# Antibody variants against a SPOR domain-containing protein

Our target is a SPOR domain-containing protein from Cyanophyceae.

Target sequence: MTYSERLYPWAIIRLLPRMQRVVVGRYRNRSDAEGHLKALKRLMPDGKFVIIFDLPEPMNQEAEGSEE

Starting antibody Fv: VH: QVQLVQSGAEVKKPGASVKVSCKASGYTFTSYHIHWVRQAPGQGLEWMGYINPRSGDTKYAQNFQDRVTMTRDTSISTAYMELSRLRSDDTAVYYCARPLGPHTPDGVLEYWGQGTTVTVSS VL: DIVMSQSPSSLSASVGDRVTITCKSSQSLLLSALGVNALAWYQQKPGKSPKLLIYWATRRASGVPDRFSGSGSGTDFTLTISSLQPEDFATYYCQQGAKGTTFGQGTKLEIK

A model of the two together, with the target as the first chain:
Amino acid sequence: MTYSERLYPWAIIRLLPRMQRVVVGRYRNRSDAEGHLKALKRLMPDGKFVIIFDLPEPMNQEAEGSEE
Amino acid sequence: QVQLVQSGAEVKKPGASVKVSCKASGYTFTSYHIHWVRQAPGQGLEWMGYINPRSGDTKYAQNFQDRVTMTRDTSISTAYMELSRLRSDDTAVYYCARPLGPHTPDGVLEYWGQGTTVTVSS
Amino acid sequence: DIVMSQSPSSLSASVGDRVTITCKSSQSLLLSALGVNALAWYQQKPGKSPKLLIYWATRRASGVPDRFSGSGSGTDFTLTISSLQPEDFATYYCQQGAKGTTFGQGTKLEIK
């Protein structure tokens, strides 16, 4: 997970056949993700989307986590 | 009803700055980016940039990067675009626009303001 | 940076004609996560703001008559008006949204 991905932990995931999953977008806060999800459902009603909080564990927290 | 209402026409001298306002209504202002697009007389549409009203984060087109500032005041649901060091070729109609959805990929623009004519003449 | 090219630059046609306008991009506009192309079409009449006609290459915006249709994928896109009406004489712009935002140079549709 890159530094910029840690700043945008709310992800919209598109669910595809055969258990495939694709990240559609990432957002800083949940309300932005929820608004985008509502729009996606309106614009693509046959699409299957979910919001997740996706903040994977840093590989070396002491070495990289000090930068901001 | 979603509505974007812009400030009135401006006449400026070269070297001055102009600040155009865009007041939004009919939706949650902080949920959607506001884009700015201009159109010189008889010319096509030229994208200038956007602002995220929740965070204040901006993205500017490269050729405006050093002269444009986009801001907002969330308490009055208003976005602003300021263009500095004006030249005669900045004469154009300036539009604000809201995309189809909150934070959609690369903002297809659904609602447009009425436009603000800025004339730069010596 | 994605370059957008429209053709023709202008077009004369009569009411009732079928017209097509093309738009080409220098790179693919496919948004693979959504399976759609980030291409929009706008109509603009003199003195008025642009009006969204088509989004994601093929989907009509709300309130747009069904004589307007969009097709194409990847780098090649077409706007078709199946039976031209008097109110359709305007300038048309394509716009890519795959990498930033870029408009085509416009196509002016005039009455013959």
């Amino acid at each position: 997970m890159t530094y910029s991905e840690r700043l945008y932990p709310w992800a919209i995931i598109r669910l595809l056949p055969r258990m495939q999953r694709v990240v559609v977008g990432r957002y800083r806060n949940r309300s932005d993700a929820e608004g985008h999800l509502k729009a996606l459902k309106r614009l693509m009603p046959d699409g299957k989307f979910v919001i997740i909080f996706d903040l994977p564990e840093p590989m070396n927290q002491e070495a990289e986590g000090s930068e901001e | 009803q979603v509505q974007l209402v812009q400030s009135g026409a401006e006449v400026k001298k070269p070297g001055a700055s102009v600040k155009v306002s865009c007041k939004a209504s009919g939706y949650t202002f902080t949920s959607y980016h506001i884009h700015w697009v201009r159109q010189a007389p008889g010319q096509g549409l030229e994208w200038m940039g956007y602002i995220n009203p929740r965070s204040g984060d901006t993205k500017y087109a490269q050729n405006f990067q050093d002269r444009v500032t986009m801001t907002r005041d969330t308490s009055i649901s208003t976005a602003y675009m300021e263009l500095s060091r004006l030249r005669s070729d900045d004469t154009a109609v300036y539009y604000c626009a809201r995309p189809l959805g909150p934070h959609t990929p690369d903002g297809v623009l659904e609602y447009w303001g009425q436009g603000t004519t800025v004339t730069v003449s010596s | 940076d994605i370059v957008m090219s429209q053709s023709p630059s202008s077009l004369s046609a009569s009411v009732g004609d079928r017209v097509t306008i093309t738009c080409k991009s220098s790179q693919s506009l496919l948004l693979s996560a959504l399976g759609v192309n980030a291409l929009a079409w706008y109509q603009q009449k003199p003195g008025k703001s642009p009006k969204l006609l088509i989004y994601w290459a093929t989907r009509r915006a709300s309130g747009v008559p069904d004589r307007f249709s969009g097709s194409g994928s990847g780098t090649d896109f077409t706007l078709t008006i199946s039976s031209l009406q008097p109110e359709d004489f305007a300038t048309y712009y394509c716009q890519q949204g795959a990498k930033g935002t870029t408009f085509g140079q416009g196509t002016k549709l005039e009455i013959k």

Every structure and outcome here is a computed prediction, untested by experiment.

## VL V36S

The VL V36S variant, numbered sequentially along each chain, is predicted to bind less strongly than the starting design, our first reference. The valine only grazes target M44, yet with serine the antibody has no reliable modelled placement. Perhaps a small polar group is a poor neighbour for methionine. We keep the valine.

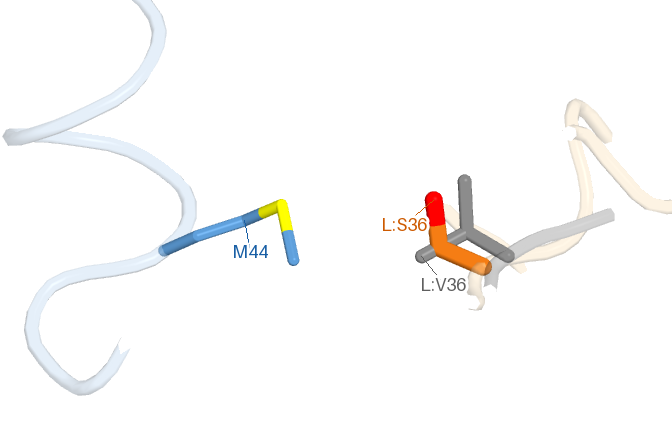
VL V36S beside target M44, with the old side chain gray, the new one orange and the target's residues blue. In every panel, a dashed line is a polar contact in that particular model; the text goes by what most predictions agree on, which may be fewer bonds.

## VL W56R

After VL W56R, the predicted affinity is lower. The tryptophan lies against target L43 and M44, while the arginine variant's binding geometry is uncertain. A flexible, charged side chain probably cannot replace a broad ring on this hydrophobic patch, so the tryptophan stays.

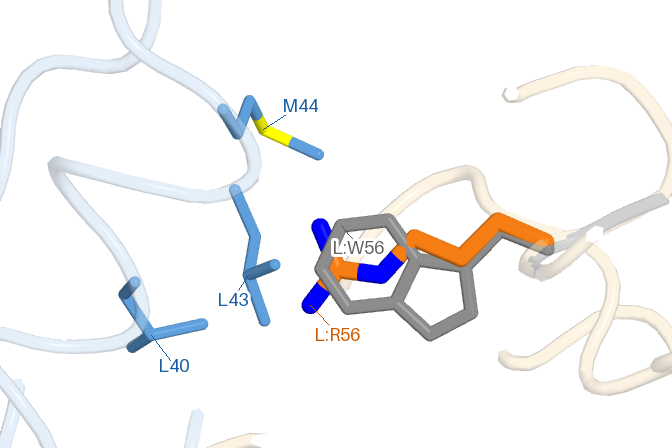
VL W56R, laid onto the reference pose, with target L40, L43 and M44.

## VH T104S

The prediction places VH T104S above the reference. Neither threonine nor serine touches the target consistently, but nearby VH P102 gains packing against target A39. Removing a methyl group may let their loop, CDR-H3, settle differently. This variant becomes our reference.

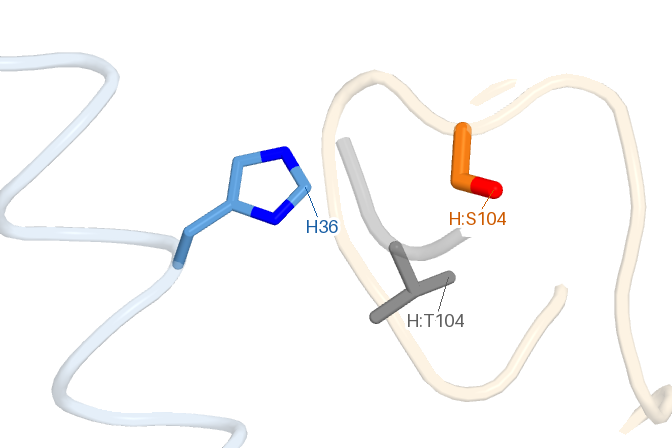
VH T104S with target H36.

## VL Y55V

Carrying VL Y55V, the antibody is expected to bind more weakly than the reference. This framework tyrosine rests on target L43 and hydrogen-bonds to its backbone, whereas valine, shorter and without a hydroxyl, scarcely reaches it. VL W56 picks up target L40, but VH P102 loses its backbone hydrogen bond to target H36 and its contact with A39. Those losses seem to outweigh any relief from separating two positive charges, VH R98 and target R42. We keep the tyrosine.

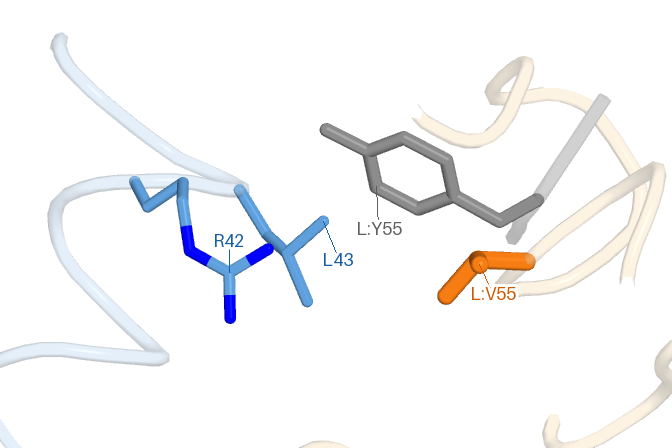
VL Y55V with target R42 and L43.

## VH P102A

The VH P102A variant's computed affinity is lower than that of the reference. The proline sits against target H36 and A39, and its backbone hydrogen-bonds to H36. With alanine we have no dependable picture of the complex. Proline's ring plausibly supplies both contact surface and loop stiffness, and we retain it.

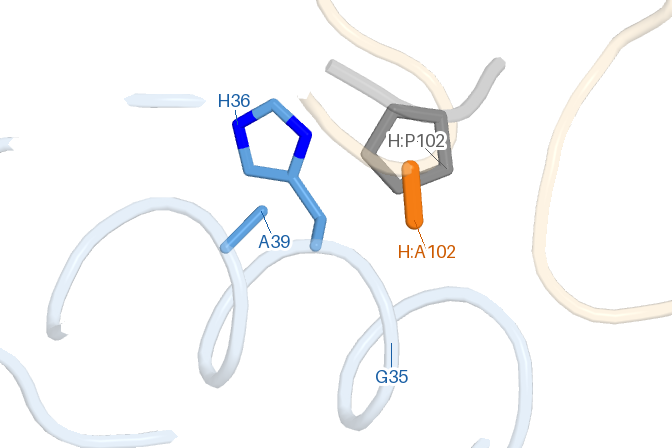
VH P102A with target G35, H36 and A39.

## VH L100D

The VH L100D variant is predicted to bind far less strongly than the reference. This CDR-H3 leucine meets target L43, and the aspartate variant cannot be placed with confidence. The likely problem is the cost of putting a carboxylate against a nonpolar side chain. The leucine stays.

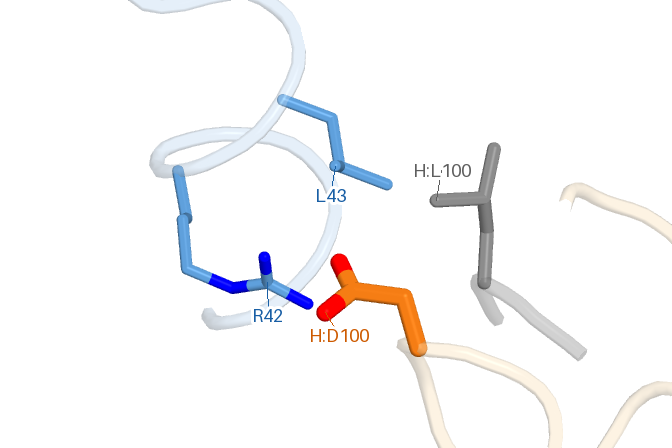
VH L100D, superimposed on the reference pose, with target R42 and L43.

## VH Y32V

After VH Y32V, the modelled affinity falls. The tyrosine, in CDR-H1, only brushes target A39, and the valine variant's pose is unresolved. So light a contact hardly explains the result, though the ring might support the surrounding loops. We leave it in place.

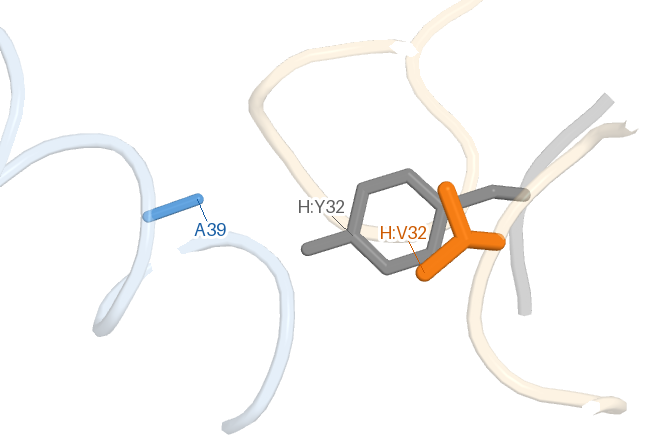
VH Y32V with target A39.

## VH V108L

The calculation puts VH V108L far above the reference. Neither residue makes a lasting contact with the target, so the contacts do not explain this large gain. Leucine may help CDR-H3 hold a suitable shape, but that is conjecture. We carry it forward alongside VH T104S.

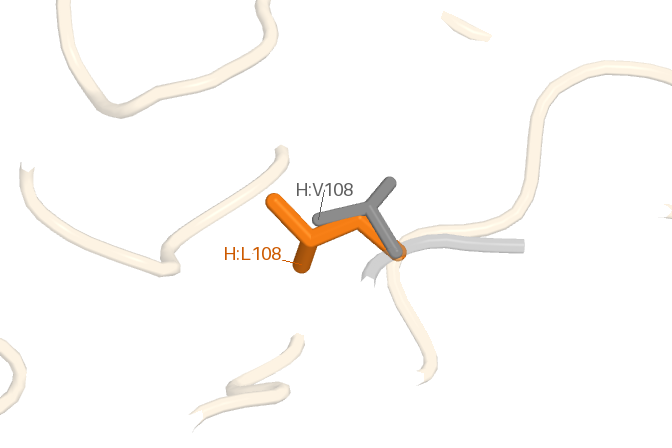
VH V108L, with no target residue close enough to be drawn.

## VH G101L

Carrying VH G101L, the antibody improves on the reference in predicted binding. Glycine, with no side chain, just skims target A39. Leucine reaches target H36, A39, L40 and L43, which line one face of a helix. Meanwhile VH H103 gains contact with target Y27, and VH L100 gives up a backbone hydrogen bond to target R42. Covering that largely nonpolar face appears to be worth more than the lost bond, and the mutation joins the reference.

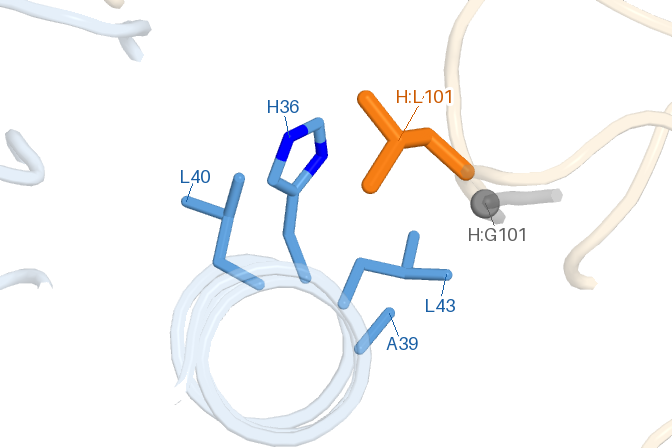
VH G101L with target H36, A39, L40 and L43.

## VL W56F

The VL W56F variant's predicted affinity is about the same as that of the reference. Tryptophan covers target L43 and M44, and the smaller phenylalanine keeps only M44. However, VL L34 and VL V36 now also press against that methionine, which may compensate. With no clear gain, we keep tryptophan.

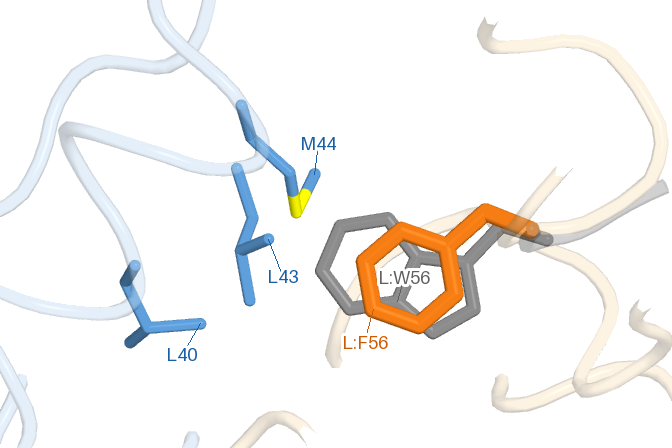
VL W56F with target L40, L43 and M44.

## VH P102H

The VH P102H variant is expected to bind less strongly than the reference. Histidine preserves both the backbone hydrogen bond and the packing with target H36, but loses target A39. Together with the alanine result, this suggests that proline's compact ring is a particularly close fit to the helix. Proline stays.

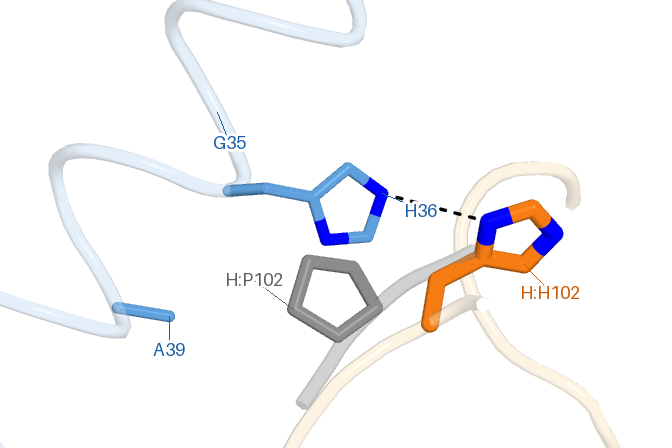
VH P102H with target G35, H36 and A39.

## VL V36W

After VL V36W, the computed affinity is lower. Tryptophan turns valine's glancing touch on target M44 into full packing, but its CDR-L1 neighbour VL L34 loses target L40 and F49. The added bulk seems to buy one contact by dislodging a more useful residue. We stay with valine, which has outranked both a smaller and a larger replacement.

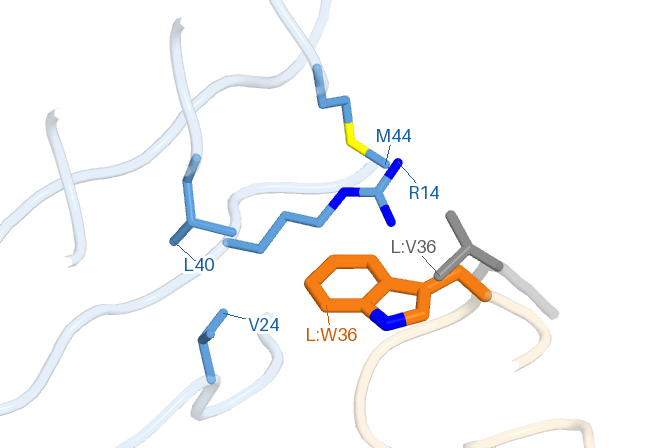
VL V36W with target R14, V24, L40 and M44.

## VH P105K

The prediction places VH P105K level with the reference. This proline has no regular partner on the target, whereas lysine lies against target E67. That residue is near the end of the chain and may be too mobile to offer much. The reference is unchanged.

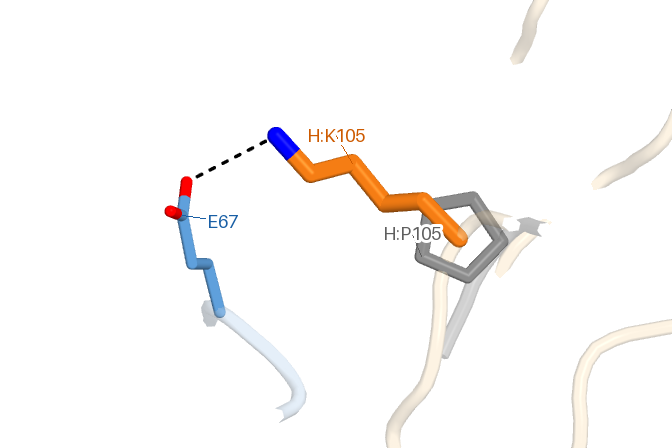
VH P105K with target E67.

## VH H103L

Carrying VH H103L, the antibody is essentially unchanged in modelled binding. Histidine leans on target Y27 and D32, while leucine finds no stable contact. We might infer that this packing contributes little overall. We retain the histidine.

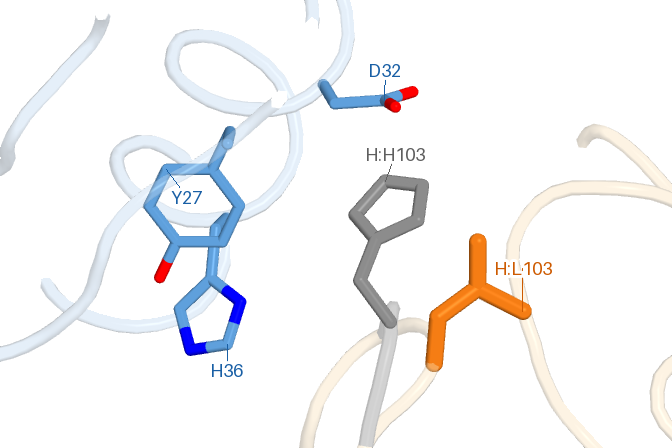
VH H103L with target Y27, D32 and H36.

## VL R59Y

The VL R59Y variant's expected affinity roughly matches that of the reference. This CDR-L2 arginine touches target M44 and forms a salt bridge with target D46, and tyrosine keeps only the M44 contact. The bridge may add little, as often happens when water competes for the charges. We do not adopt the mutation.

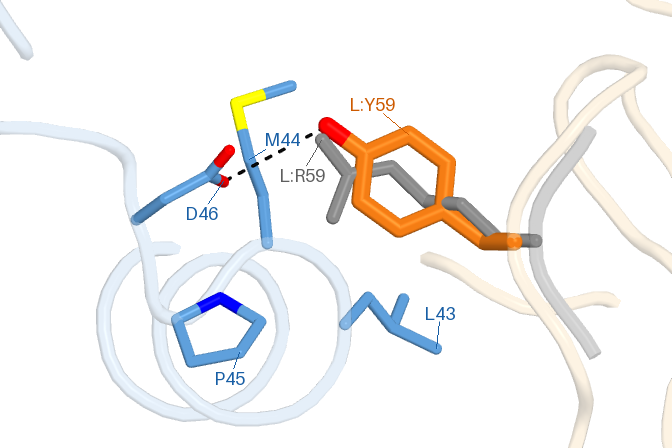
VL R59Y with target L43, M44, P45 and D46.

## VL W56V

The VL W56V variant is predicted to bind much less strongly than the reference. Valine holds neither of tryptophan's partners, target L43 and M44, and VL R59 loses M44 too. VL L34 and VL V36 close in on that methionine, and VL A33 gains a backbone hydrogen bond to target R14, apparently without making up the loss. Since phenylalanine is tolerated while arginine and valine are not, an aromatic ring seems to be what matters. Tryptophan stays.

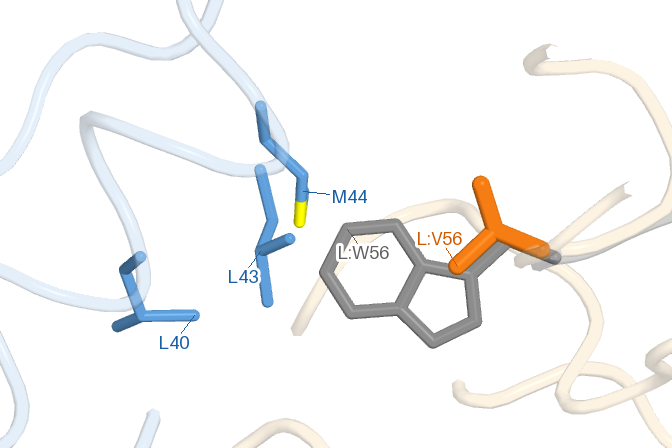
VL W56V with target L40, L43 and M44.

## VH L100H

After VH L100H, the predicted affinity drops. Histidine rests on target L43 just as leucine does, so the contacts alone do not tell us why. Polarity offers a plausible reading: polar histidine costs something, and charged aspartate costs a great deal. We keep leucine.

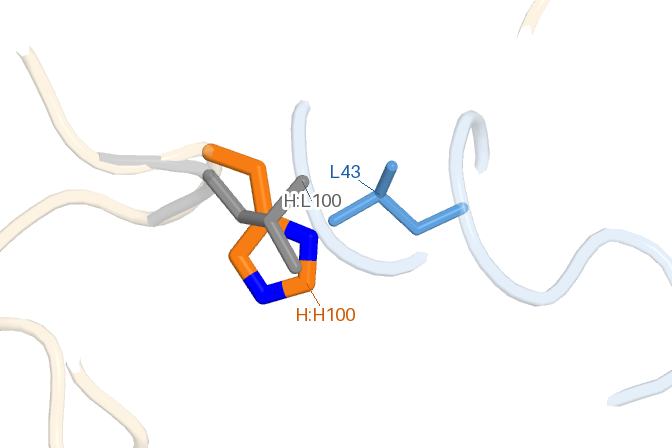
VH L100H with target L43.

## VH T104S + VH V108L + VH G101L

The best design in the series carries these three CDR-H3 mutations and is predicted to bind far more strongly than the starting antibody.

Final sequence: VH: QVQLVQSGAEVKKPGASVKVSCKASGYTFTSYHIHWVRQAPGQGLEWMGYINPRSGDTKYAQNFQDRVTMTRDTSISTAYMELSRLRSDDTAVYYCARPLLPHSPDGLLEYWGQGTTVTVSS VL: DIVMSQSPSSLSASVGDRVTITCKSSQSLLLSALGVNALAWYQQKPGKSPKLLIYWATRRASGVPDRFSGSGSGTDFTLTISSLQPEDFATYYCQQGAKGTTFGQGTKLEIK

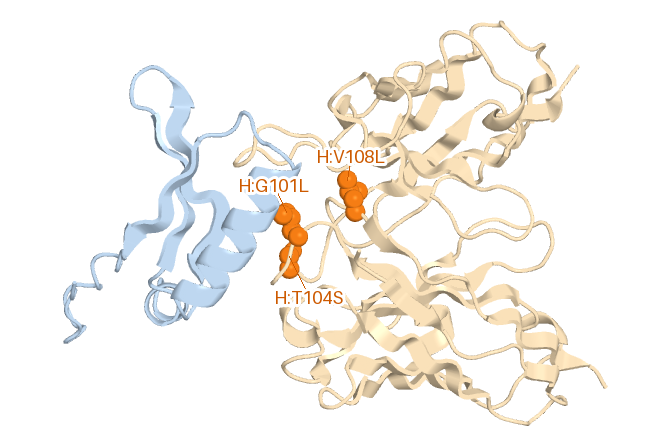
The whole final complex, with the target pale blue, the antibody pale orange and the side chains of VH T104S + VH V108L + VH G101L as orange spheres.

So what does this target want from a binder? The predictions favor hydrophobic cover along its helix from H36 to L43 and onto the adjoining M44. In VH, that means leucines at 100 and 101 and proline at 102. In VL, it means tyrosine at 55, an aromatic ring at 56, and a modest valine at 36 that leaves VL L34 seated against target V24, L40 and F49. They also favor VH S104 and VH L108, presumably through indirect effects on the loop, and retaining VH Y32.

Salt bridges join VH R54 to target D32 and VH E110 to target R42, although no variant tests their worth. VH H103, VH P105 and VL R59 each tolerate the one replacement tried. The predictions argue against polar or charged groups at VH 100, against giving up the rings at VL 55 and 56, and against bulk that gains one contact at a neighbour's expense.